# Shaping a minibinder against a VOC domain-containing protein

A tryptophan lies in a strand of our target, a VOC domain-containing protein. It belongs to a site of largely hydrophobic strand residues, bordered by loops that carry glycines, aromatic rings and acidic side chains.

Target sequence: MERVVGIGGYFLRASDPAALGAWYRDCLGLDADENGLWQPGAGPTVFAAFESGTDYFGSRTQQTMLNFRVRDLDAMLAQLRAVGADVADETQDMDGVGRFGWVTDPEGNRVELWQPA

Starting binder, a helical design of 89 residues: SSEEQIQRMFEELFAKRARLRERARQLNPEPREEFNLELSSVMLLVKFQMHESKYMPPEETIEALRRIREALERLREMLREMFREQRQQ

In silico complex, binder last:
Amino acid sequence: MERVVGIGGYFLRASDPAALGAWYRDCLGLDADENGLWQPGAGPTVFAAFESGTDYFGSRTQQTMLNFRVRDLDAMLAQLRAVGADVADETQDMDGVGRFGWVTDPEGNRVELWQPA
Amino acid sequence: SSEEQIQRMFEELFAKRARLRERARQLNPEPREEFNLELSSVMLLVKFQMHESKYMPPEETIEALRRIREALERLREMLREMFREQRQQ
Repeated sequence: MERVVGIGGYFLRASDPAALGAWYRDCLGLDADENGLWQPGAGPTVFAAFESGTDYFGSRTQQTMLNFRVRDLDAMLAQLRAVGADVADETQDMDGVGRFGWVTDPEGNRVELWQPA
Repeated sequence: SSEEQIQRMFEELFAKRARLRERARQLNPEPREEFNLELSSVMLLVKFQMHESKYMPPEETIEALRRIREALERLREMLREMFREQRQQ
């Protein structure tokens, strides 16, 4: 039986795709290498489905949510606030799992930032 | 009740996580960091389940938590293999 072997890309709809790409690069450090490819750090990816009624993604019209690992959540949130990004006031610390914060991109997509325990 | 069972399953999973994390302290730094990320990633599923259980029948929550318990058992085996590799170096 044939199988998928990994995520090869993640694609977002935008009214201005170049501006959205620049936002992820400049605000979250999602930098392309010399070949134009983002090289994420090593580690597993969680894939999970949520109930259609979930409020976890903020807006009920948002169908998917990216969770990015960060080494230092407080530093990331401070950087995001300093450049005027739409950072949620709340954070969550869950012992044994990690620390969480949220930012909304210019297209209204909620993004989760996770510092693993 | 099923609510009480679910609460005990959550407590069991966090206790298992704590024991695995403590054992992993004896790994060399690189394999320890690798293992801890695997462990935290499995525990992220617990966080999702804690949030999502209010939208699901309790039987589905119990089944999901059983699968996570199995994942923690597989991480215990991964940890044993990492210690074997460490002894060979």

Every structure and outcome here is a computer prediction, untested at the bench.

The tryptophan is target W114. The binder lays helix 2 across it, while helix 1 approaches target G96, V97 and A117. Each candidate makes one mutation in the binder and is compared with the parent sequence, meaning the best design up to that point.

## 1. R17Y

Binder R17, in helix 1, rests against target G96 and hydrogen-bonds to its backbone. What happens with a tyrosine here?

Prediction: The mutation is predicted to be neutral, and the parent sequence stays. Y17 touches target G96 without the hydrogen bond. New contacts, from binder S41 to target P44 and binder M56 to target E51, may offset that loss.

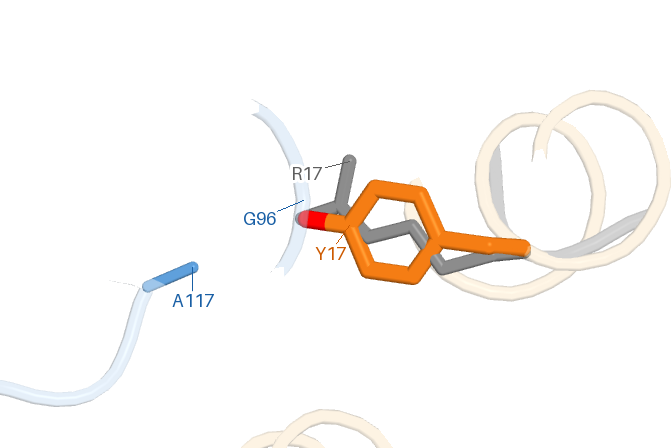
R17Y beside target G96 and A117, with the old side chain gray, the new one orange and target residues blue. Here and below, any dashes link polar atoms that lie close in one sampled model; some don't hold up in repeat predictions, and the text doesn't count them.

## 2. R17Q

What if the same arginine, bonded to target G96, becomes glutamine?

Prediction: Predicted binding is stronger, and R17Q is carried forward. Q17 still touches target G96, but the backbone hydrogen bond now comes from binder R21, which also settles against target A117. Binder S41 meets target P44. Shorter than arginine and slimmer than tyrosine, glutamine may leave R21 room to engage.

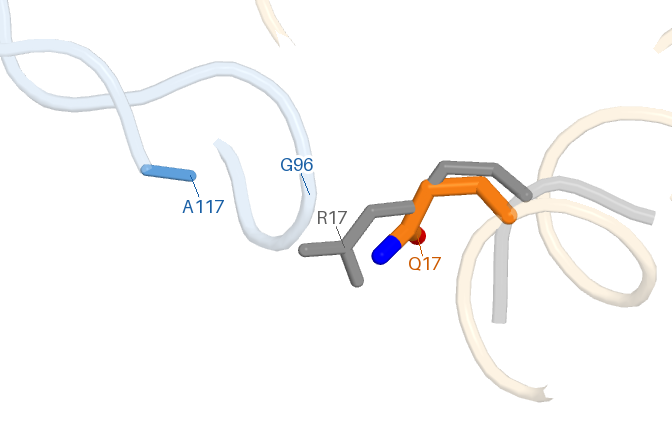
R17Q with target G96 and A117.

## 3. L45F

In helix 2, binder L45 leans on target V46. How does phenylalanine compare?

Prediction: Predicted binding is essentially unchanged, so leucine stays. F45 meets the same valine, and shifts elsewhere, including a salt bridge from binder K47 to target E112, bring no net gain. Either hydrophobic side chain seems adequate.

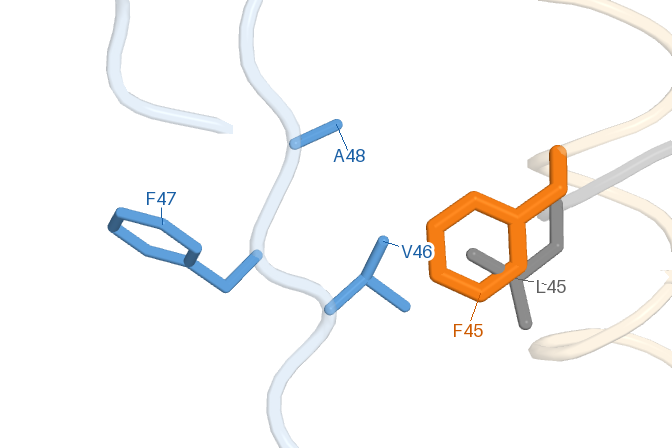
L45F near target V46, F47 and A48.

## 4. Q17D

Binder Q17 lies against target G96. What does a negative charge do here?

Prediction: Aspartate is predicted to be deleterious. It keeps that contact, but binder F14 loses target V97 and binder S41 loses target P44, despite gains elsewhere. A carboxylate may sit poorly near the loop's backbone oxygens.

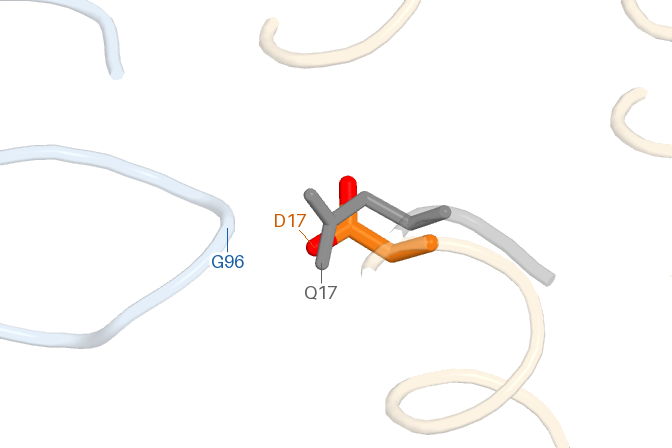
Q17D beside target G96.

## 5. F48D

Binder F48, in helix 2, covers target A48, A49 and F50. What follows from trading its ring for a small acid?

Prediction: The trade is predicted to be neutral and is not kept. D48 touches only target F50, while binder H51 gains a hydrogen bond to target D55 and binder E60 nears the like-charged target E51. The ring's alanine contacts appear dispensable.

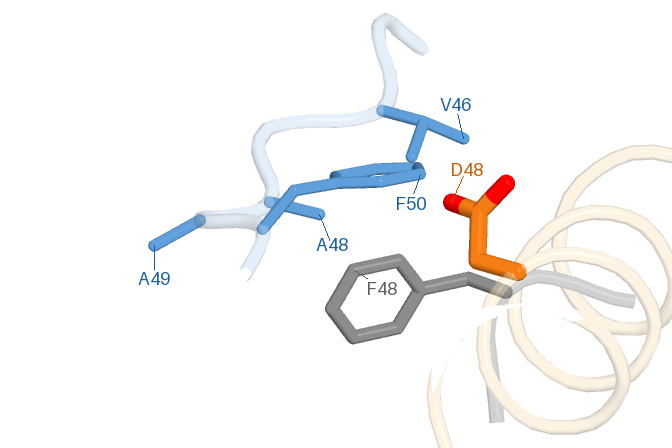
F48D with target V46, A48, A49 and F50.

## 6. R21T

From helix 1, binder R21 hydrogen-bonds to the backbone of target G96 and A117. How does threonine fare?

Prediction: Predicted binding is far weaker. T21 makes no lasting contact with the target, probably because it is too short to span the gap that arginine bridges.

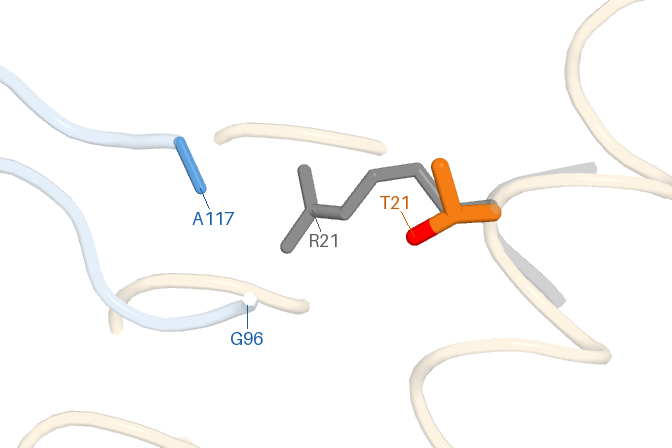
R21T with target G96 and A117.

## 7. L37Y

Binder L37, in helix 2, sits among target P44, R69 and P116. What would you expect of tyrosine?

Prediction: This candidate's predicted binding is weaker. Of those target residues, Y37 retains only P116. The long, rigid ring seems to fit between the prolines less well than leucine does.

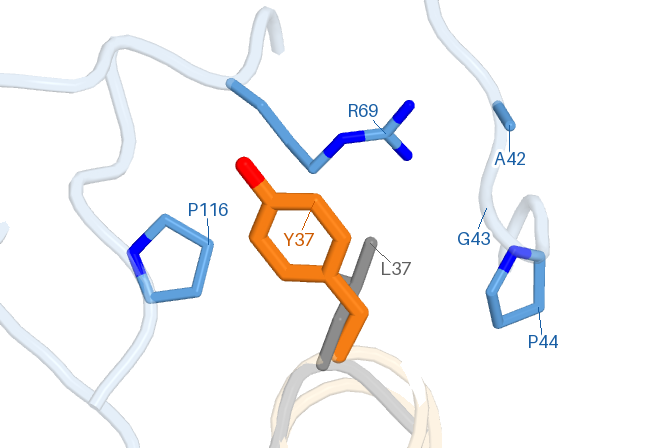
L37Y among target A42, G43, P44, R69 and P116.

## 8. F48I

Return to binder F48, lying over target A48, A49 and F50. What does isoleucine do there?

Prediction: The mutation is predicted to be beneficial, making R17Q/F48I the parent sequence. I48 touches only target F50. Binder H51 now both hydrogen-bonds to and rests against target D55, and binder Y55 bonds to that residue's backbone. A smaller side chain may let the helix settle onto this loop, and isoleucine, unlike aspartate, offers F50 a hydrophobic partner.

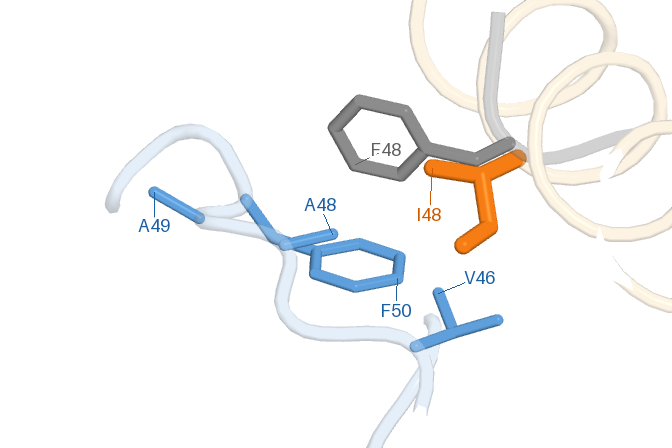
F48I with target V46, A48, A49 and F50.

## 9. S41F

Binder S41, in helix 2, touches target P44 near hydrophobic surface. What if it becomes phenylalanine?

Prediction: The mutation is predicted to be strongly deleterious. F41 reaches target P44, V46, R69 and W114, but binder L37 loses P44. The ring may act as a wedge, so a longer list of neighbours need not mean a better fit.

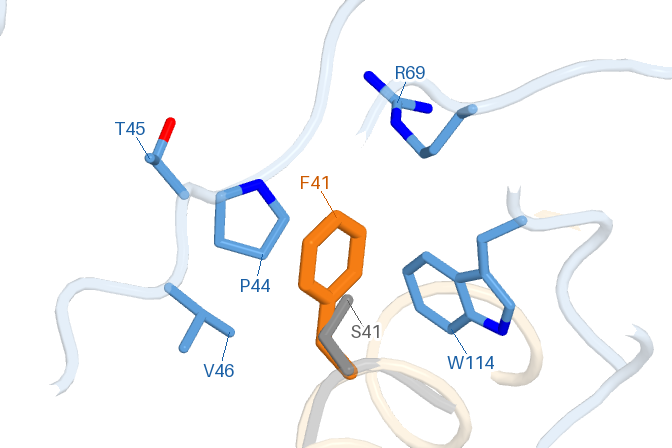
S41F among target P44, T45, V46, R69 and W114.

## 10. H51F

Binder H51, in helix 2, contacts target D55 and Y56 and hydrogen-bonds to the aspartate. How does a nonpolar ring compare?

Prediction: Predicted binding is much weaker. This candidate cannot be placed reliably on the target, so its contacts are unknown. Phenylalanine's inability to hydrogen-bond with target D55 is a plausible cause.

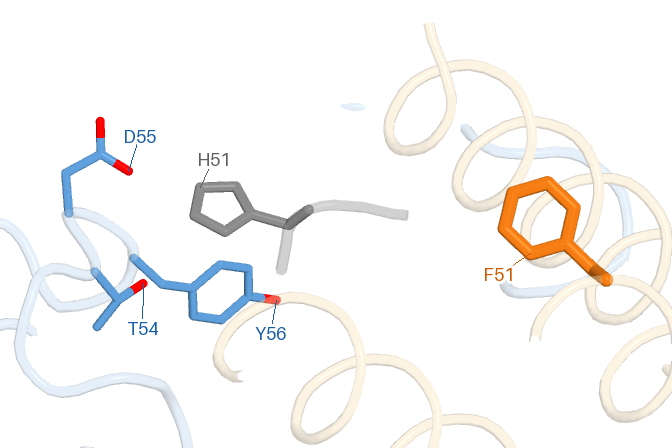
H51F, overlaid on the parent sequence's pose, with target T54, D55 and Y56.

## 11. K47D

Binder K47, in helix 2, runs along target M94, V97 and F100 and hydrogen-bonds to target Y56. What comes of shortening it and reversing its charge?

Prediction: The result is far weaker predicted binding. D47 keeps only target V97, while binder H51 loses target D55 and binder F14 loses target M94. Lysine probably suits this spot through both its carbon chain and its amine, though this mutation cannot separate length from charge.

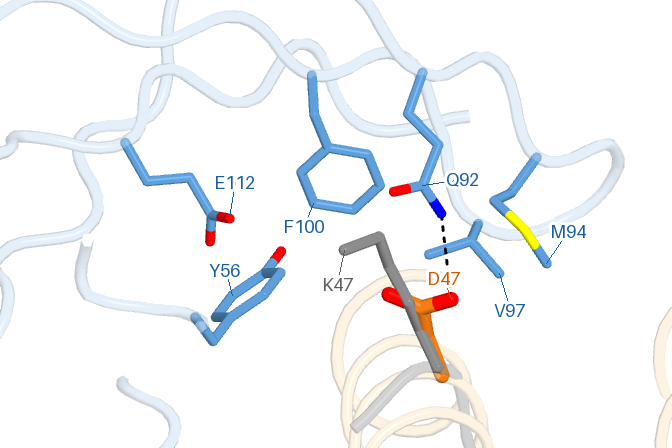
K47D with target Y56, Q92, M94, V97, F100 and E112.

## 12. S41L

Consider binder S41 again, beside target P44. Where does leucine rank?

Prediction: Leucine is predicted to be highly deleterious. L41 adds target V46 and W114, yet binder L37 again loses target P44. That both larger residues do this suggests a shortage of room.

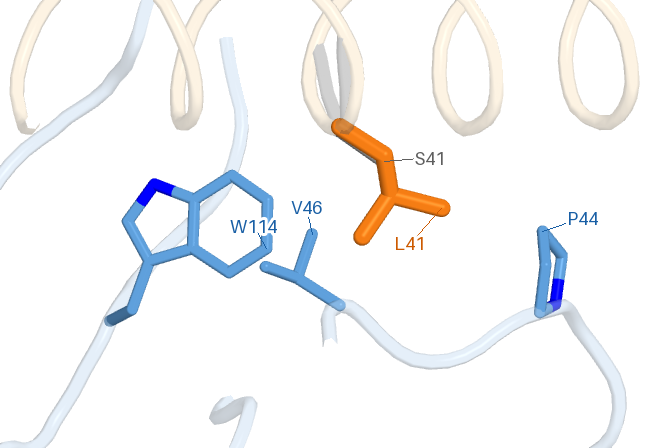
S41L with target P44, V46 and W114.

## 13. E52W

Binder E52, in helix 2, lies against target F50 and hydrogen-bonds to target T54 and the backbone of target E51. What does tryptophan bring?

Prediction: Predicted binding becomes much weaker. W52 touches target A49, F50 and E51 without those hydrogen bonds, and binder H51 and Y55 lose bonds to target D55. Glutamate likely anchors a polar network along this loop.

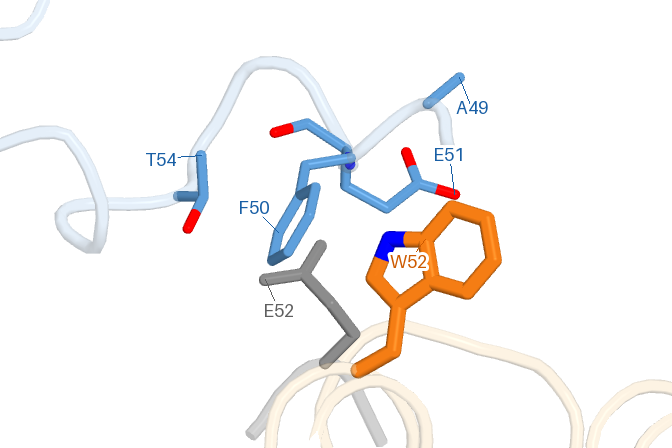
E52W beside target A49, F50, E51 and T54.

## 14. F14N

Binder F14, in helix 1, meets target M94 and V97. What happens with a small, polar asparagine?

Prediction: The change is predicted to be neutral, and F14 stays. N14 only grazes target D95. Binder F10 picks up target M94 as binder M50 leaves it, and binder L44 reaches target V97, so neighbours may compensate.

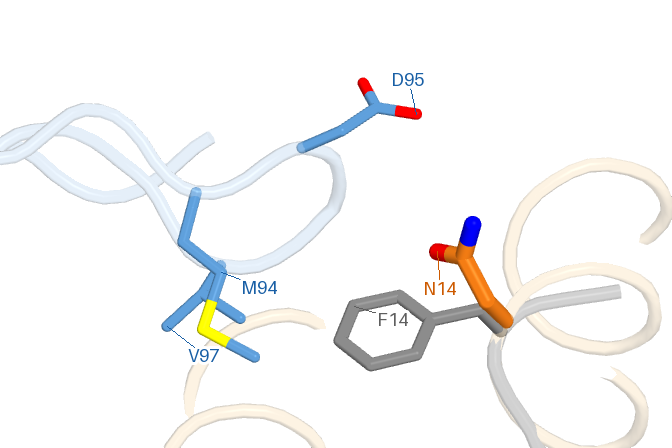
F14N with target M94, D95 and V97.

## 15. S40G

Binder S40, in helix 2, nestles against target W114 and P116 and hydrogen-bonds to the backbone of target A117. What if its side chain is removed?

Prediction: With glycine, predicted binding is weaker. G40 merely brushes target W114, and binder L37 loses target P44 and P116. The missing hydroxyl and glycine's low helix propensity could both contribute.

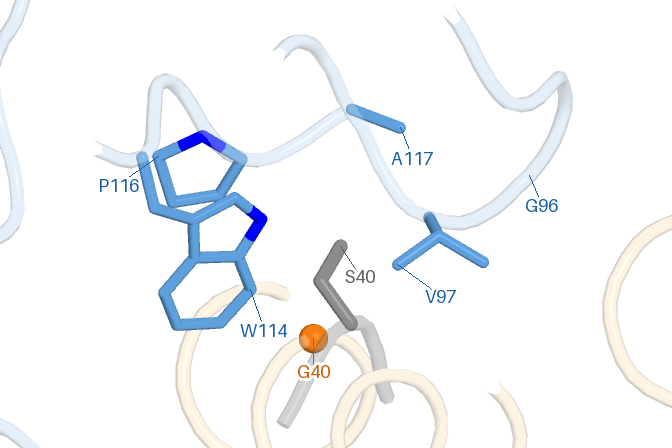
S40G with target G96, V97, W114, P116 and A117.

## 16. Y55R

At the end of helix 2, binder Y55 contacts target E51, G53 and T54 and hydrogen-bonds to target D55. How does arginine do on this acidic loop?

Prediction: Predicted binding holds about level, and tyrosine stays. R55 touches target E51 and T54 and forms a salt bridge with target D55, perhaps repaying the contacts lost with the ring.

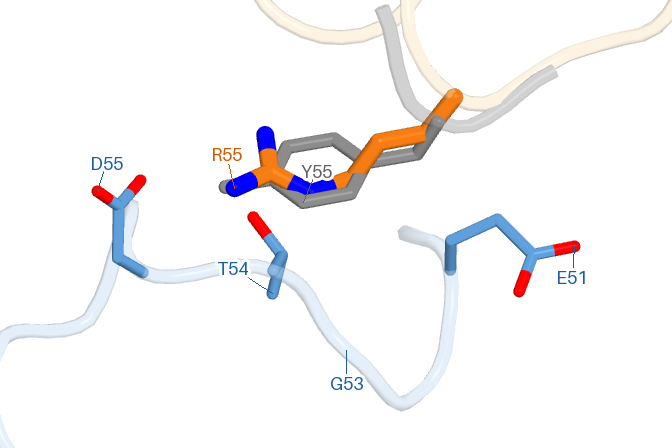
Y55R beside target E51, G53, T54 and D55.

## 17. M43Y

Binder M43, in helix 2, presses against target V97. What is the effect of tyrosine?

Prediction: Tyrosine is predicted to be severely deleterious. Y43 only skims target G96 and V97, while binder S40 loses target P116 and binder S41 loses target P44. A stiff ring may shift the helix where flexible methionine adapts.

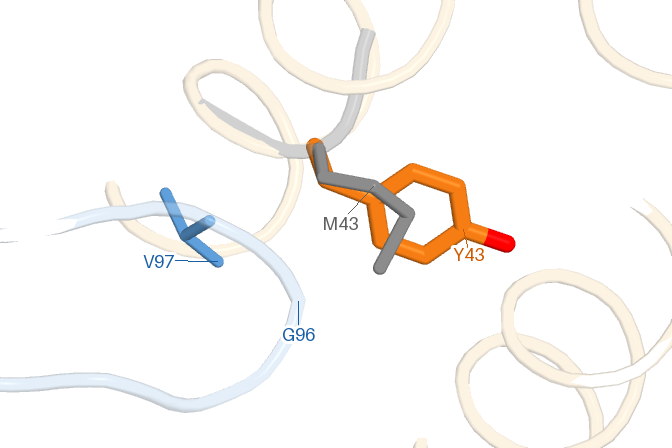
M43Y near target G96 and V97.

## 18. F14K

Suppose binder F14, against target M94 and V97, becomes a positively charged lysine. What then?

Prediction: Predicted binding is about the same, so the parent sequence stands. K14 has no stable target contact, but binder F10 again reaches target M94 and binder L44 reaches target V97. The same compensation may operate as with asparagine.

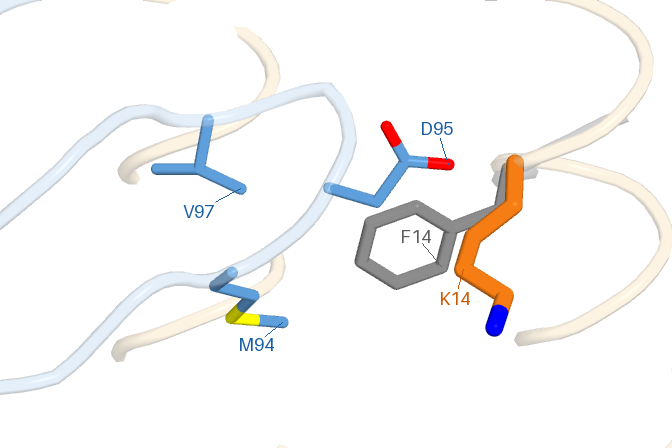
F14K with target M94, D95 and V97.

## 19. L37F

Binder L37 contacts target P44, R69 and P116. How does a ring without tyrosine's hydroxyl fare?

Prediction: Phenylalanine is predicted to be deleterious. F37 keeps all those partners and adds target G43, so the contacts do not explain the outcome. Together with L37Y, it hints that leucine's shape matters.

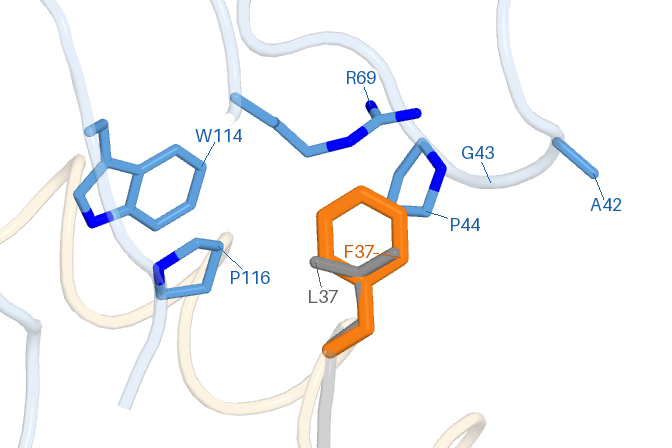
L37F among target A42, G43, P44, R69, W114 and P116.

## The resulting design

The best design overall is R17Q/F48I, with a confidently modelled interface and far stronger predicted binding than the starting binder.

Final sequence: SSEEQIQRMFEELFAKQARLRERARQLNPEPREEFNLELSSVMLLVKIQMHESKYMPPEETIEALRRIREALERLREMLREMFREQRQQ

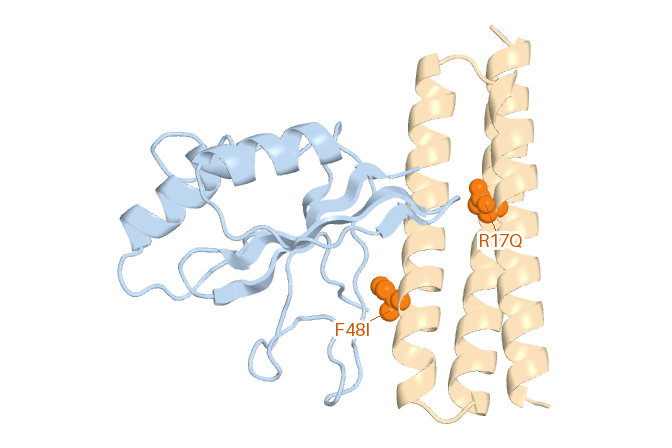
The final complex, with the target pale blue, the binder pale orange and the side chains of R17Q/F48I as orange spheres.

## What does this target want from a binder?

Around target W114 and the nearby prolines, the predictions favor a close-fitting helix with leucine at binder position 37, serines at 40 and 41, and methionine at 43. They argue against aromatic rings at 37 and 43, glycine at 40, and bulky hydrophobic residues at 41. Binder L44 covers target V46, F100 and W114, although no candidate tests it.

The predictions also favor polar side chains with the reach to meet specific partners: binder R21 for the backbone of target G96 and A117, binder K47 for target Y56, binder H51 for target D55, and binder E52 for target E51 and T54. Avoid short replacements at 21 and 47 and hydrophobic rings at 51 and 52, where each substitution tried makes predicted binding far weaker.

Binder positions 14, 45 and 55 tolerate the alternatives tried. The predicted gains come from an uncharged glutamine at 17 and a compact, hydrophobic isoleucine at 48, both of which seem to help neighbouring residues form hydrogen bonds with the target.